A phenylalanine on a helix near the C-terminus marks this site on 2,3-dehydroadipyl-CoA hydratase from Pseudomonadota, amid hydrophobic side chains, arginines and lysines. The binder is a nanobody. All structures and binding outcomes here are computed predictions, and none is measured in an assay.

Target: MSGLLQETRGTVRLLRFDNPARRNALSPALRMELLRALEAAECDPSIRSVLLTGGEEVFCAGGDLGDMRVTELAAGRARMQDNARLVRQMVRMGKPLIAAVEGWAVGAGLSVALACDSIVCGAGARFAAGFGKVGLLADLGQLHTLPARIGWGRARQILMFGQVVEAEEALRIGLADRLCAAGGALAMALELAGRVEQQAPLPLAMTKALLAEGLDLLLEREGELQSQLFLSADHAEGKAAFLAKRPPVFRGN

Starting nanobody: QVQLQESGGGLVQAGGSLRLSCAASGRDSDFIAMGWFRQAPGKEREFVTAILVDDGDTNYADSVKGRFTISRDNAKNTAYLQMNSLKPEDTAVYYCAGEKSFDFIRWSDYSYWGQGTQVTVSS

This is the structural model for those sequences.
Amino acid sequence: MSGLLQETRGTVRLLRFDNPARRNALSPALRMELLRALEAAECDPSIRSVLLTGGEEVFCAGGDLGDMRVTELAAGRARMQDNARLVRQMVRMGKPLIAAVEGWAVGAGLSVALACDSIVCGAGARFAAGFGKVGLLADLGQLHTLPARIGWGRARQILMFGQVVEAEEALRIGLADRLCAAGGALAMALELAGRVEQQAPLPLAMTKALLAEGLDLLLEREGELQSQLFLSADHAEGKAAFLAKRPPVFRGN
Amino acid sequence: QVQLQESGGGLVQAGGSLRLSCAASGRDSDFIAMGWFRQAPGKEREFVTAILVDDGDTNYADSVKGRFTISRDNAKNTAYLQMNSLKPEDTAVYYCAGEKSFDFIRWSDYSYWGQGTQVTVSS
Repeated sequence: MSGLLQETRGTVRLLRFDNPARRNALSPALRMELLRALEAAECDPSIRSVLLTGGEEVFCAGGDLGDMRVTELAAGRARMQDNARLVRQMVRMGKPLIAAVEGWAVGAGLSVALACDSIVCGAGARFAAGFGKVGLLADLGQLHTLPARIGWGRARQILMFGQVVEAEEALRIGLADRLCAAGGALAMALELAGRVEQQAPLPLAMTKALLAEGLDLLLEREGELQSQLFLSADHAEGKAAFLAKRPPVFRGN
Repeated sequence: QVQLQESGGGLVQAGGSLRLSCAASGRDSDFIAMGWFRQAPGKEREFVTAILVDDGDTNYADSVKGRFTISRDNAKNTAYLQMNSLKPEDTAVYYCAGEKSFDFIRWSDYSYWGQGTQVTVSS
């Protein structure tokens, strides 16, 4: 079933995650639906930019832990190849992509926001990595896109020490590009999207493609390492701890 | 709107078996995890077992490993707890629990609970 709503407003394609009961978790099906929507928007000559939102409550609370059973290396590799396809489309498509963030952007949700060209957040927005609690590596390009925005020192606090970043701090350190009152992110993002009509399309597309250089090497390494981590005892422990609602006990295996 | 309803509790002799059911109903009753907890008189509620719905991974408390089995029927949207080799210390109210999403904030508790069903194991 579709968890992604699509709407066109002038030259803007608005994509909205619409599974609030699961806090817009980025299931494998939703990832592919997003990929196809972005491909369609790129090929539509009436569209100049794409806006991604989760509505007023939450942007995206992360990946779908329940769909992550990987018992063999080949299955994990295939999952990571699909993830890489989504990220490549987001960072390379010839049109700007704007995230309008309300509430949480966590794990895969943070990665998807970071793959956008601009992040507009409401005052209640919160950002976190979250991958470590389930014994996994940050993926969907986050290990490239996050430090590119905020520098290595700040990125390590989020990635390695589990720091949560609130909206005002996100603006101050460059994690988010604009800040508005809670509930206002979509309206502000639409205003920003309107500025794209003042830009020549080809240089804009070429700029975005050049800024994406270097990401392919990270995505290949991320896929190799995450495929191994899917099979780790600590990932199994992270899932068991989630099921039991207890702190995980990690042992380095 | 989502409701979890346990059934199958009762009185059983030590060494016996019971099968508990937890039916999920209502709009948006698709969970990513379902599980069972129990609370004996005078004790805190404790984890018994849970399953990740789509990938089938399970976890069991040490006290029930090898005796209890969790399973689910996706067509009926129902989780089951098969309890074998029951002991008097298994006597408790058993609660079904469900979780719709993994998120950083709600890691420490399941979001949905049934009302519980009594299991009593006599000597």

Residues are numbered sequentially along each chain, not by an antibody scheme. Every substitution is in the nanobody and is made on the parent, the best design so far.

## Variant 1

Binder I105 in CDR3 rests on target W104, while binder D28 and G56 graze target A21 and R69, respectively. What does D28Q/G56D/I105F do?

Result: It is predicted to diminish binding greatly. F105 keeps its partner, but positions 28 and 56 make no lasting contact. Binder D57 loses its salt bridge to target R69, perhaps because replacing the adjacent glycine strains CDR2.

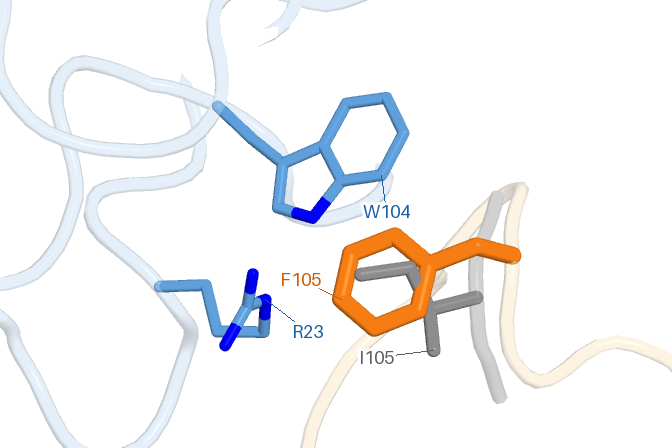
I105F (old side chain gray, new orange) beside target R23 and W104 (blue). In every panel, a dashed line is a polar contact in that particular model; the text follows the consensus of the predictions, so the two can differ.

## Variant 2

Binder L52 lies against target K239, F242 and L243. Binder D55 hydrogen-bonds to the target's G66 and R69 and pairs with its K239, while binder Y110 contacts target L243 and K245. How does L52I/D55T/Y110Q fare?

Result: Predicted binding is sharply diminished. No reliable binding pose emerges, and no single substitution can be blamed.

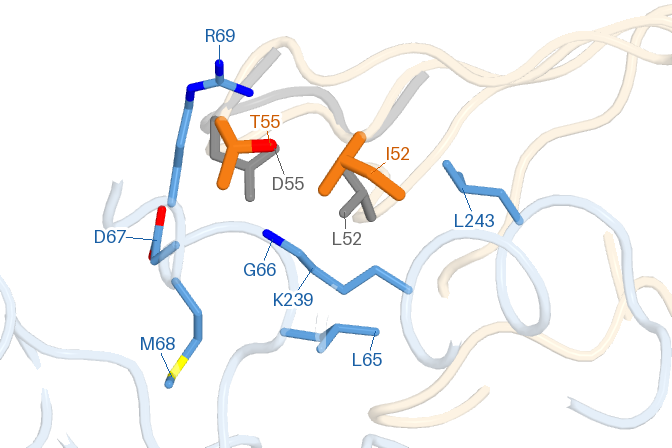
D55T and L52I, overlaid on the parent's pose, near target G66, R69 and K239.

## Variant 3

Binder T58 brushes target L243, and binder N59 touches target A240 and L243. In CDR3, D103 pairs with target R23 and F104 meets target V106. What follows from T58H/N59F/D103E/F104W?

Result: The set is predicted to diminish binding greatly. The R23 salt bridge disappears, and the tryptophan lies against target L65 and V134, possibly crowding binder F102, which loses V134.

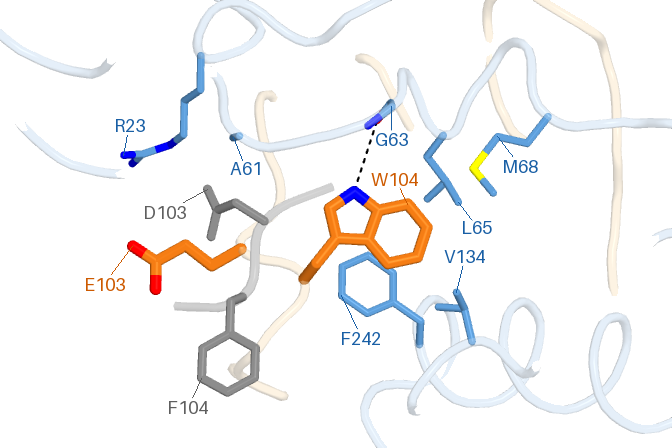
F104W and D103E with target R23, L65 and V134.

## Variant 4

Binder L52, D103 and F104 contact the target's C-terminal helix, R23 and V106, respectively, and binder D109 skims target K245. What about L52I/D103G/F104M/D109G?

Result: Modelled binding is greatly diminished, and the nanobody cannot be placed reliably. Two new glycines may leave CDR3 too flexible.

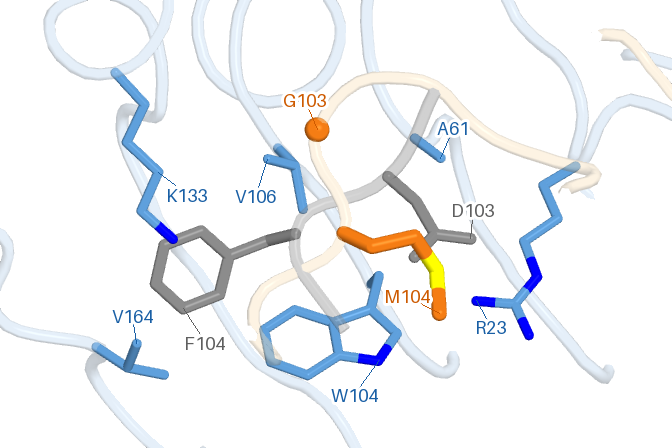
F104M and D103G near target R23, W104 and V106.

## Variant 5

Binder D55 holds the target's G66 loop, while binder S101, I105 and D109 sit by target R22, W104 and K245, respectively. What does D55S/S101F/I105V/D109E change?

Result: It is predicted to diminish binding. F101 adds target R23 and V105 adds target V106, but position 55 loses its hydrogen bonds and salt bridge, a plausible cost.

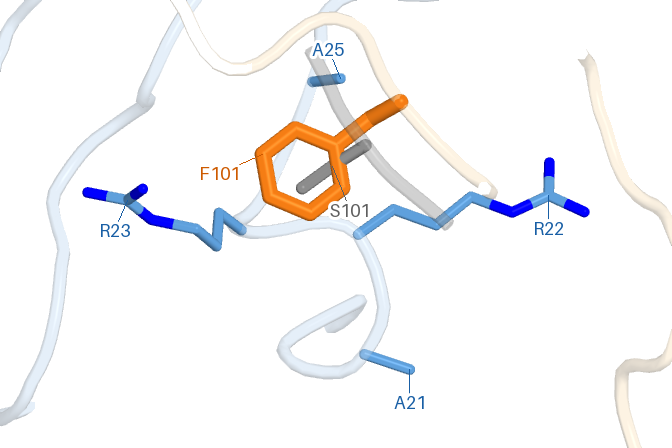
S101F beside target R22 and R23.

## Variant 6

Binder I32 and F102 both lean on target F242, which binder E99 only grazes. Binder D55 bonds to the target's G66 loop. What happens with I32M/D55T/E99H/F102Y?

Result: Predicted binding is steeply diminished, with no dependable placement. Disturbed packing around target F242 is one possible cause.

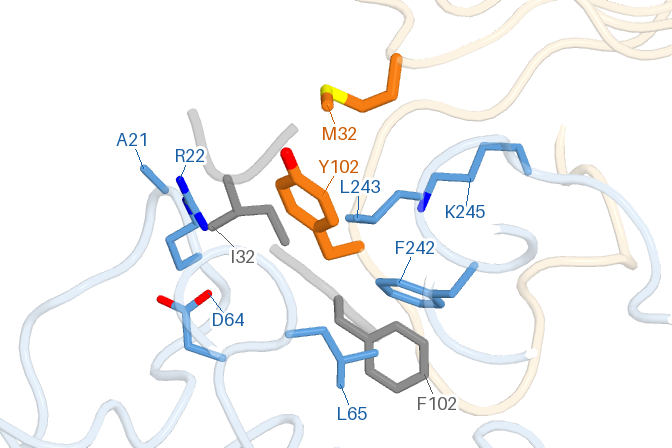
F102Y and I32M near target R22, L65 and F242.

## Variant 7

In CDR2, L52 and D55 span the target's helix and G66 loop, and D57 pairs with target R69 and K239. Binder F104 touches target V106. How does L52A/D55F/D57G/F104W compare?

Result: Expected binding is diminished. Both new aromatics pack broadly, but apparently cannot make up for the lost salt bridges and reduced coverage of target F242 and L243.

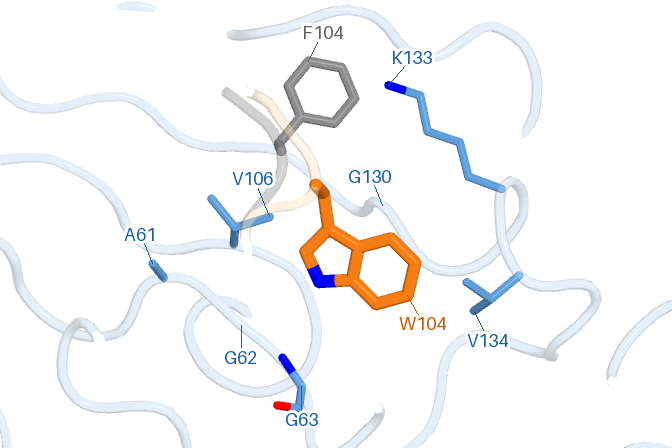
F104W with target V106, G130, K133 and V134.

## Variant 8

In CDR1, D28 and D30 skim target A21 and R22, respectively. Binder D55 pairs with target K239, and binder I105 meets target W104. What does D28F/D30W/D55V/I105F bring?

Result: The combination is predicted to diminish binding. F105 reaches further across the target's strands, but the salt bridges from binder positions 55 and 103 vanish, which may outweigh that gain.

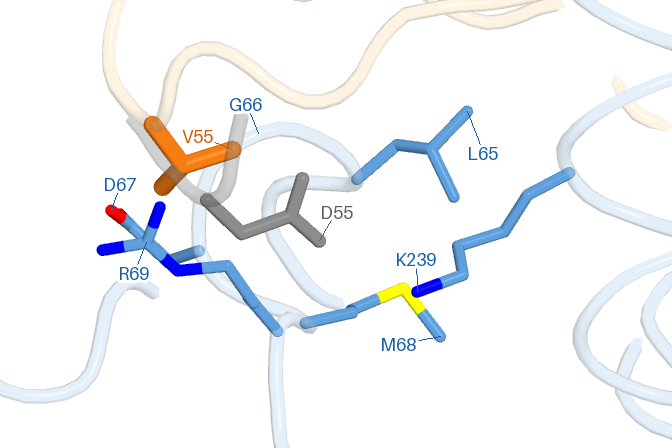
D55V beside target G66, R69 and K239.

## Variant 9

Binder L52 sits on target K239, F242 and L243, and binder D57 pairs with target R69 and K239. How does L52F/D57E fare?

Result: The pair is predicted to boost binding, and this variant becomes the parent. F52 keeps the helix contacts and adds target G66, while E57 retains the K239 salt bridge but not the one to R69. The larger ring plausibly fills space between helix and loop.

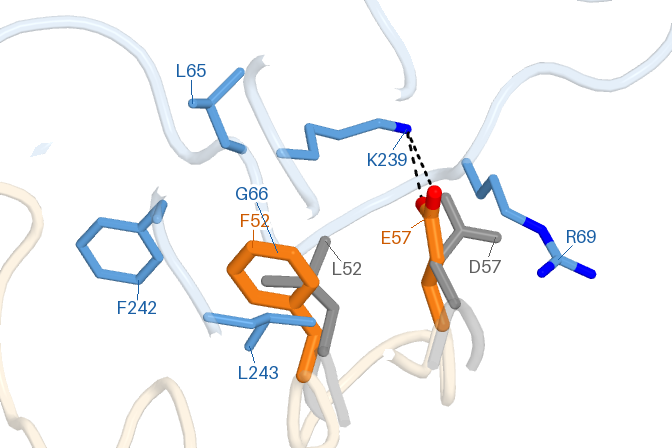
L52F and D57E with target G66, R69, K239 and F242.

## Variant 10

In this parent, binder S101 touches target R23. Binder I105 rests on target W104 and hydrogen-bonds through its backbone to target K133. What does S101F/I105V do?

Result: Computed binding is diminished. Contacts with target R22 and V106 appear, but binder F52 loses target G66 and binder E99 loses its salt bridge to target K245, suggesting that the nanobody shifts.

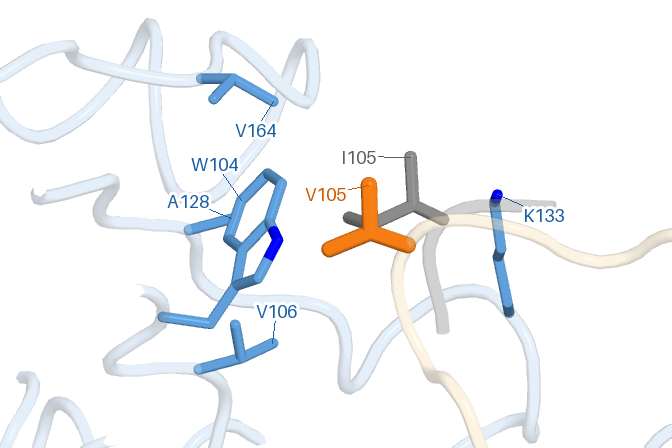
I105V near target W104, V106 and K133.

## Variant 11

Binder K100 brushes target A21 and R22, and binder S101 meets target R23. Binder F104 lies among target G62, V106, G130 and V134. What follows from K100N/S101F/F104Y?

Result: Predicted binding is boosted, and all three substitutions carry forward. Y104 hydrogen-bonds to the backbone of target G63, N100 settles on target A21, and binder D30 gains a salt bridge to target R22. The new hydroxyl and the removal of a positive charge near arginines may both help.

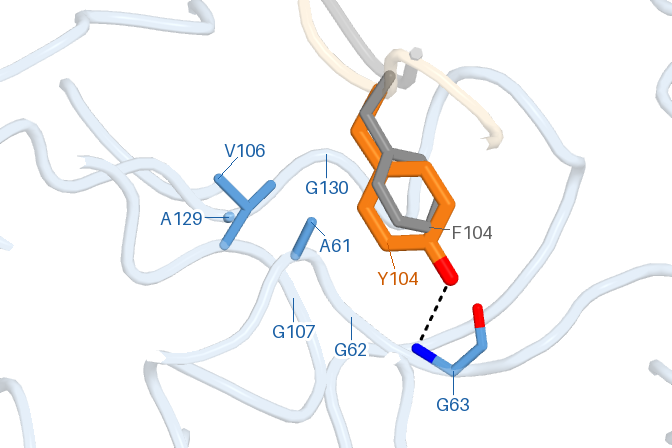
F104Y with target G62, G63, V106 and G130.

## Variant 12

Binder A50 touches target L243, and binder F102 sits among target L65, V134 and F242. What about A50V/F102Y?

Result: The two are predicted to diminish binding greatly, and no trustworthy complex forms. Both variants with F102Y end this way, hinting that a hydroxyl suits this hydrophobic pocket poorly, though neither tests it alone.

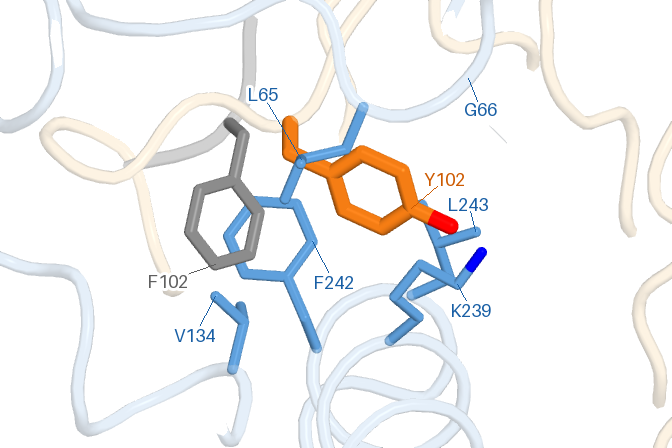
F102Y among target L65, V134 and F242.

## Variant 13

Binder D30 makes a salt bridge and a backbone hydrogen bond to target R22, and binder N100 rests on target A21. How does D30E/N100F compare?

Result: Modelled binding is diminished. E30 keeps only the hydrogen bond, and F100 makes scant contact. The longer acid probably misplaces its charge.

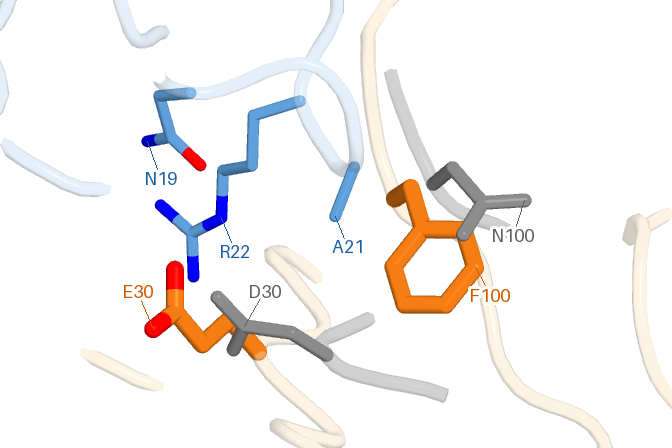
D30E and N100F beside target A21 and R22.

## Variant 14

The backbone of binder F31 bonds to target R22, and binder I105 lies on target W104 and A128. Binder R106 and S108 graze target K133 and K245, respectively. What does F31L/I105V/R106D/S108G change?

Result: It is predicted to boost binding and becomes the parent. V105 trades target A128 for V106, and binder Y104 adds packing against target G63. These small shifts do not clearly explain the gain, though swapping arginine for aspartate near target K133 may ease charge repulsion.

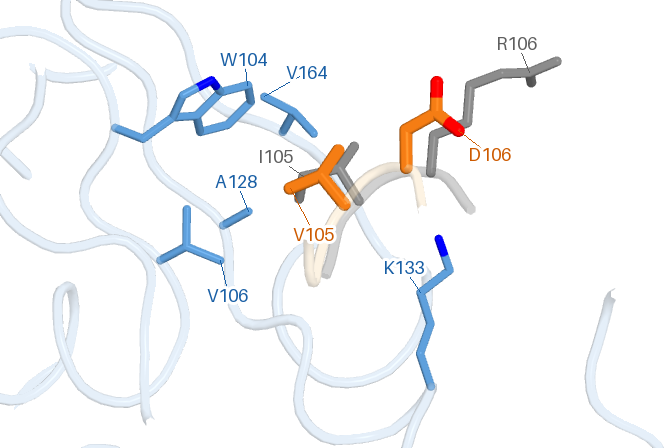
I105V and R106D with target W104, V106 and K133.

## Variant 15

Binder I32 contacts target R22 and F242, and binder N100 meets target A21. Binder G108 and D109 skim target K245. What happens with I32N/N100Y/G108R/D109G?

Result: Expected binding is sharply diminished, leaving the pose uncertain. A polar residue against target F242 and a more positive loop near target K245 could each contribute.

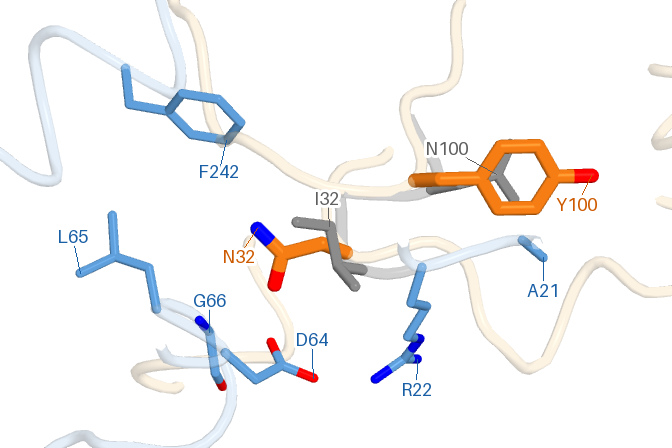
N100Y and I32N, overlaid on the parent's pose, near target A21, R22 and F242.

## Variant 16

Binder A50 touches target L243, binder Y104 bonds to target G63, and binder V105 rests on target W104 and V106. What does A50P/Y104W/V105Y bring?

Result: Together they are predicted to diminish binding greatly. The G63 hydrogen bond survives, but both large rings lose target V106. As in the other variants with tryptophan at binder position 104, binder I32 leaves target F242, suggesting that the bulk displaces the nanobody.

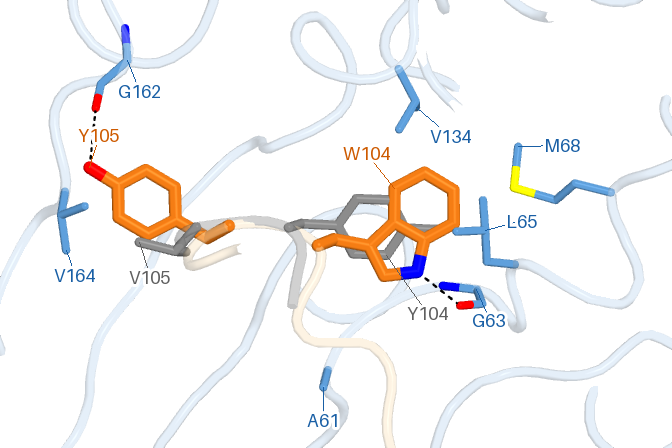
Y104W and V105Y with target G63, M68, V134 and V164.

## Variant 17

Binder E57 touches target R69 and pairs with target K239, while binder V105 meets target W104 and V106. How does E57D/V105I, which restores two starting residues, fare?

Result: Predicted binding is essentially unchanged, and the parent stays. D57 regains the salt bridge to target R69, while I105 loses target V106. Unless their effects cancel, either residue seems acceptable at each position.

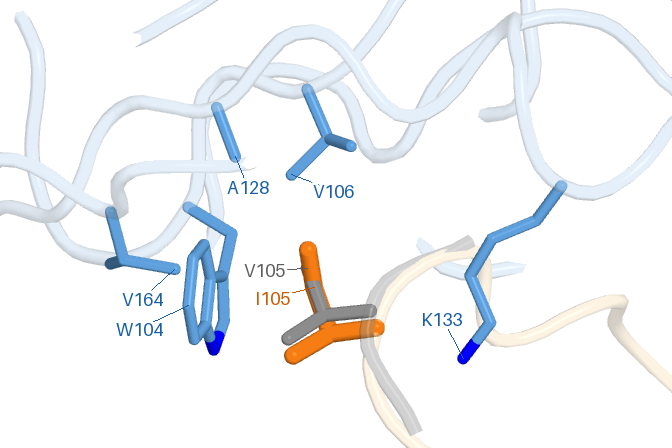
V105I beside target W104, V106 and K133.

## What the target wants

The best design is variant 14, predicted to bind far better than the starting nanobody. It carries F31L/L52F/D57E/K100N/S101F/F104Y/I105V/R106D/S108G.

Final nanobody: QVQLQESGGGLVQAGGSLRLSCAASGRDSDLIAMGWFRQAPGKEREFVTAIFVDDGETNYADSVKGRFTISRDNAKNTAYLQMNSLKPEDTAVYYCAGENFFDYVDWGDYSYWGQGTQVTVSS

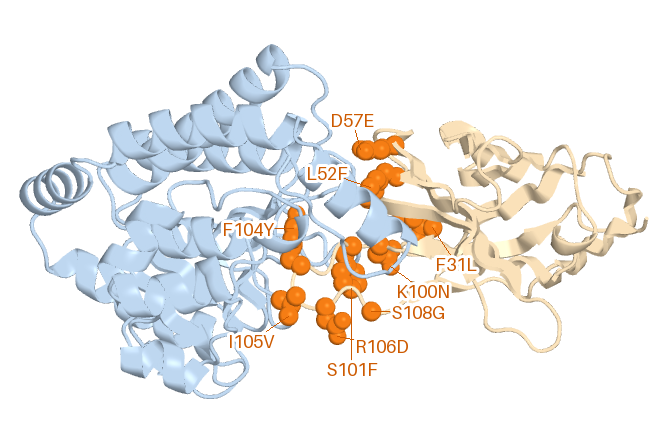
The final complex, with the target pale blue, the nanobody pale orange and its substituted side chains as orange spheres.

The predictions favor a hydrophobic cover over target F242 and L243, supplied by binder I32, F47, A50, F52, F102, W107 and Y110. Around it, they favor acids facing the basic rim: binder D30, E57 and E99 pair with target R22, K239 and K245, respectively, and binder D55 holds the target's G66 loop. In CDR3, they favor tyrosine at 104, reaching the backbone of target G63, and valine or isoleucine at 105, against target W104.

They disfavor designs that replace binder D55, add polarity at 32 or 102, or put tryptophan at 104 or an aromatic at 105. Each of those changes comes with other substitutions, so these cautions are inferred from patterns rather than from isolated tests.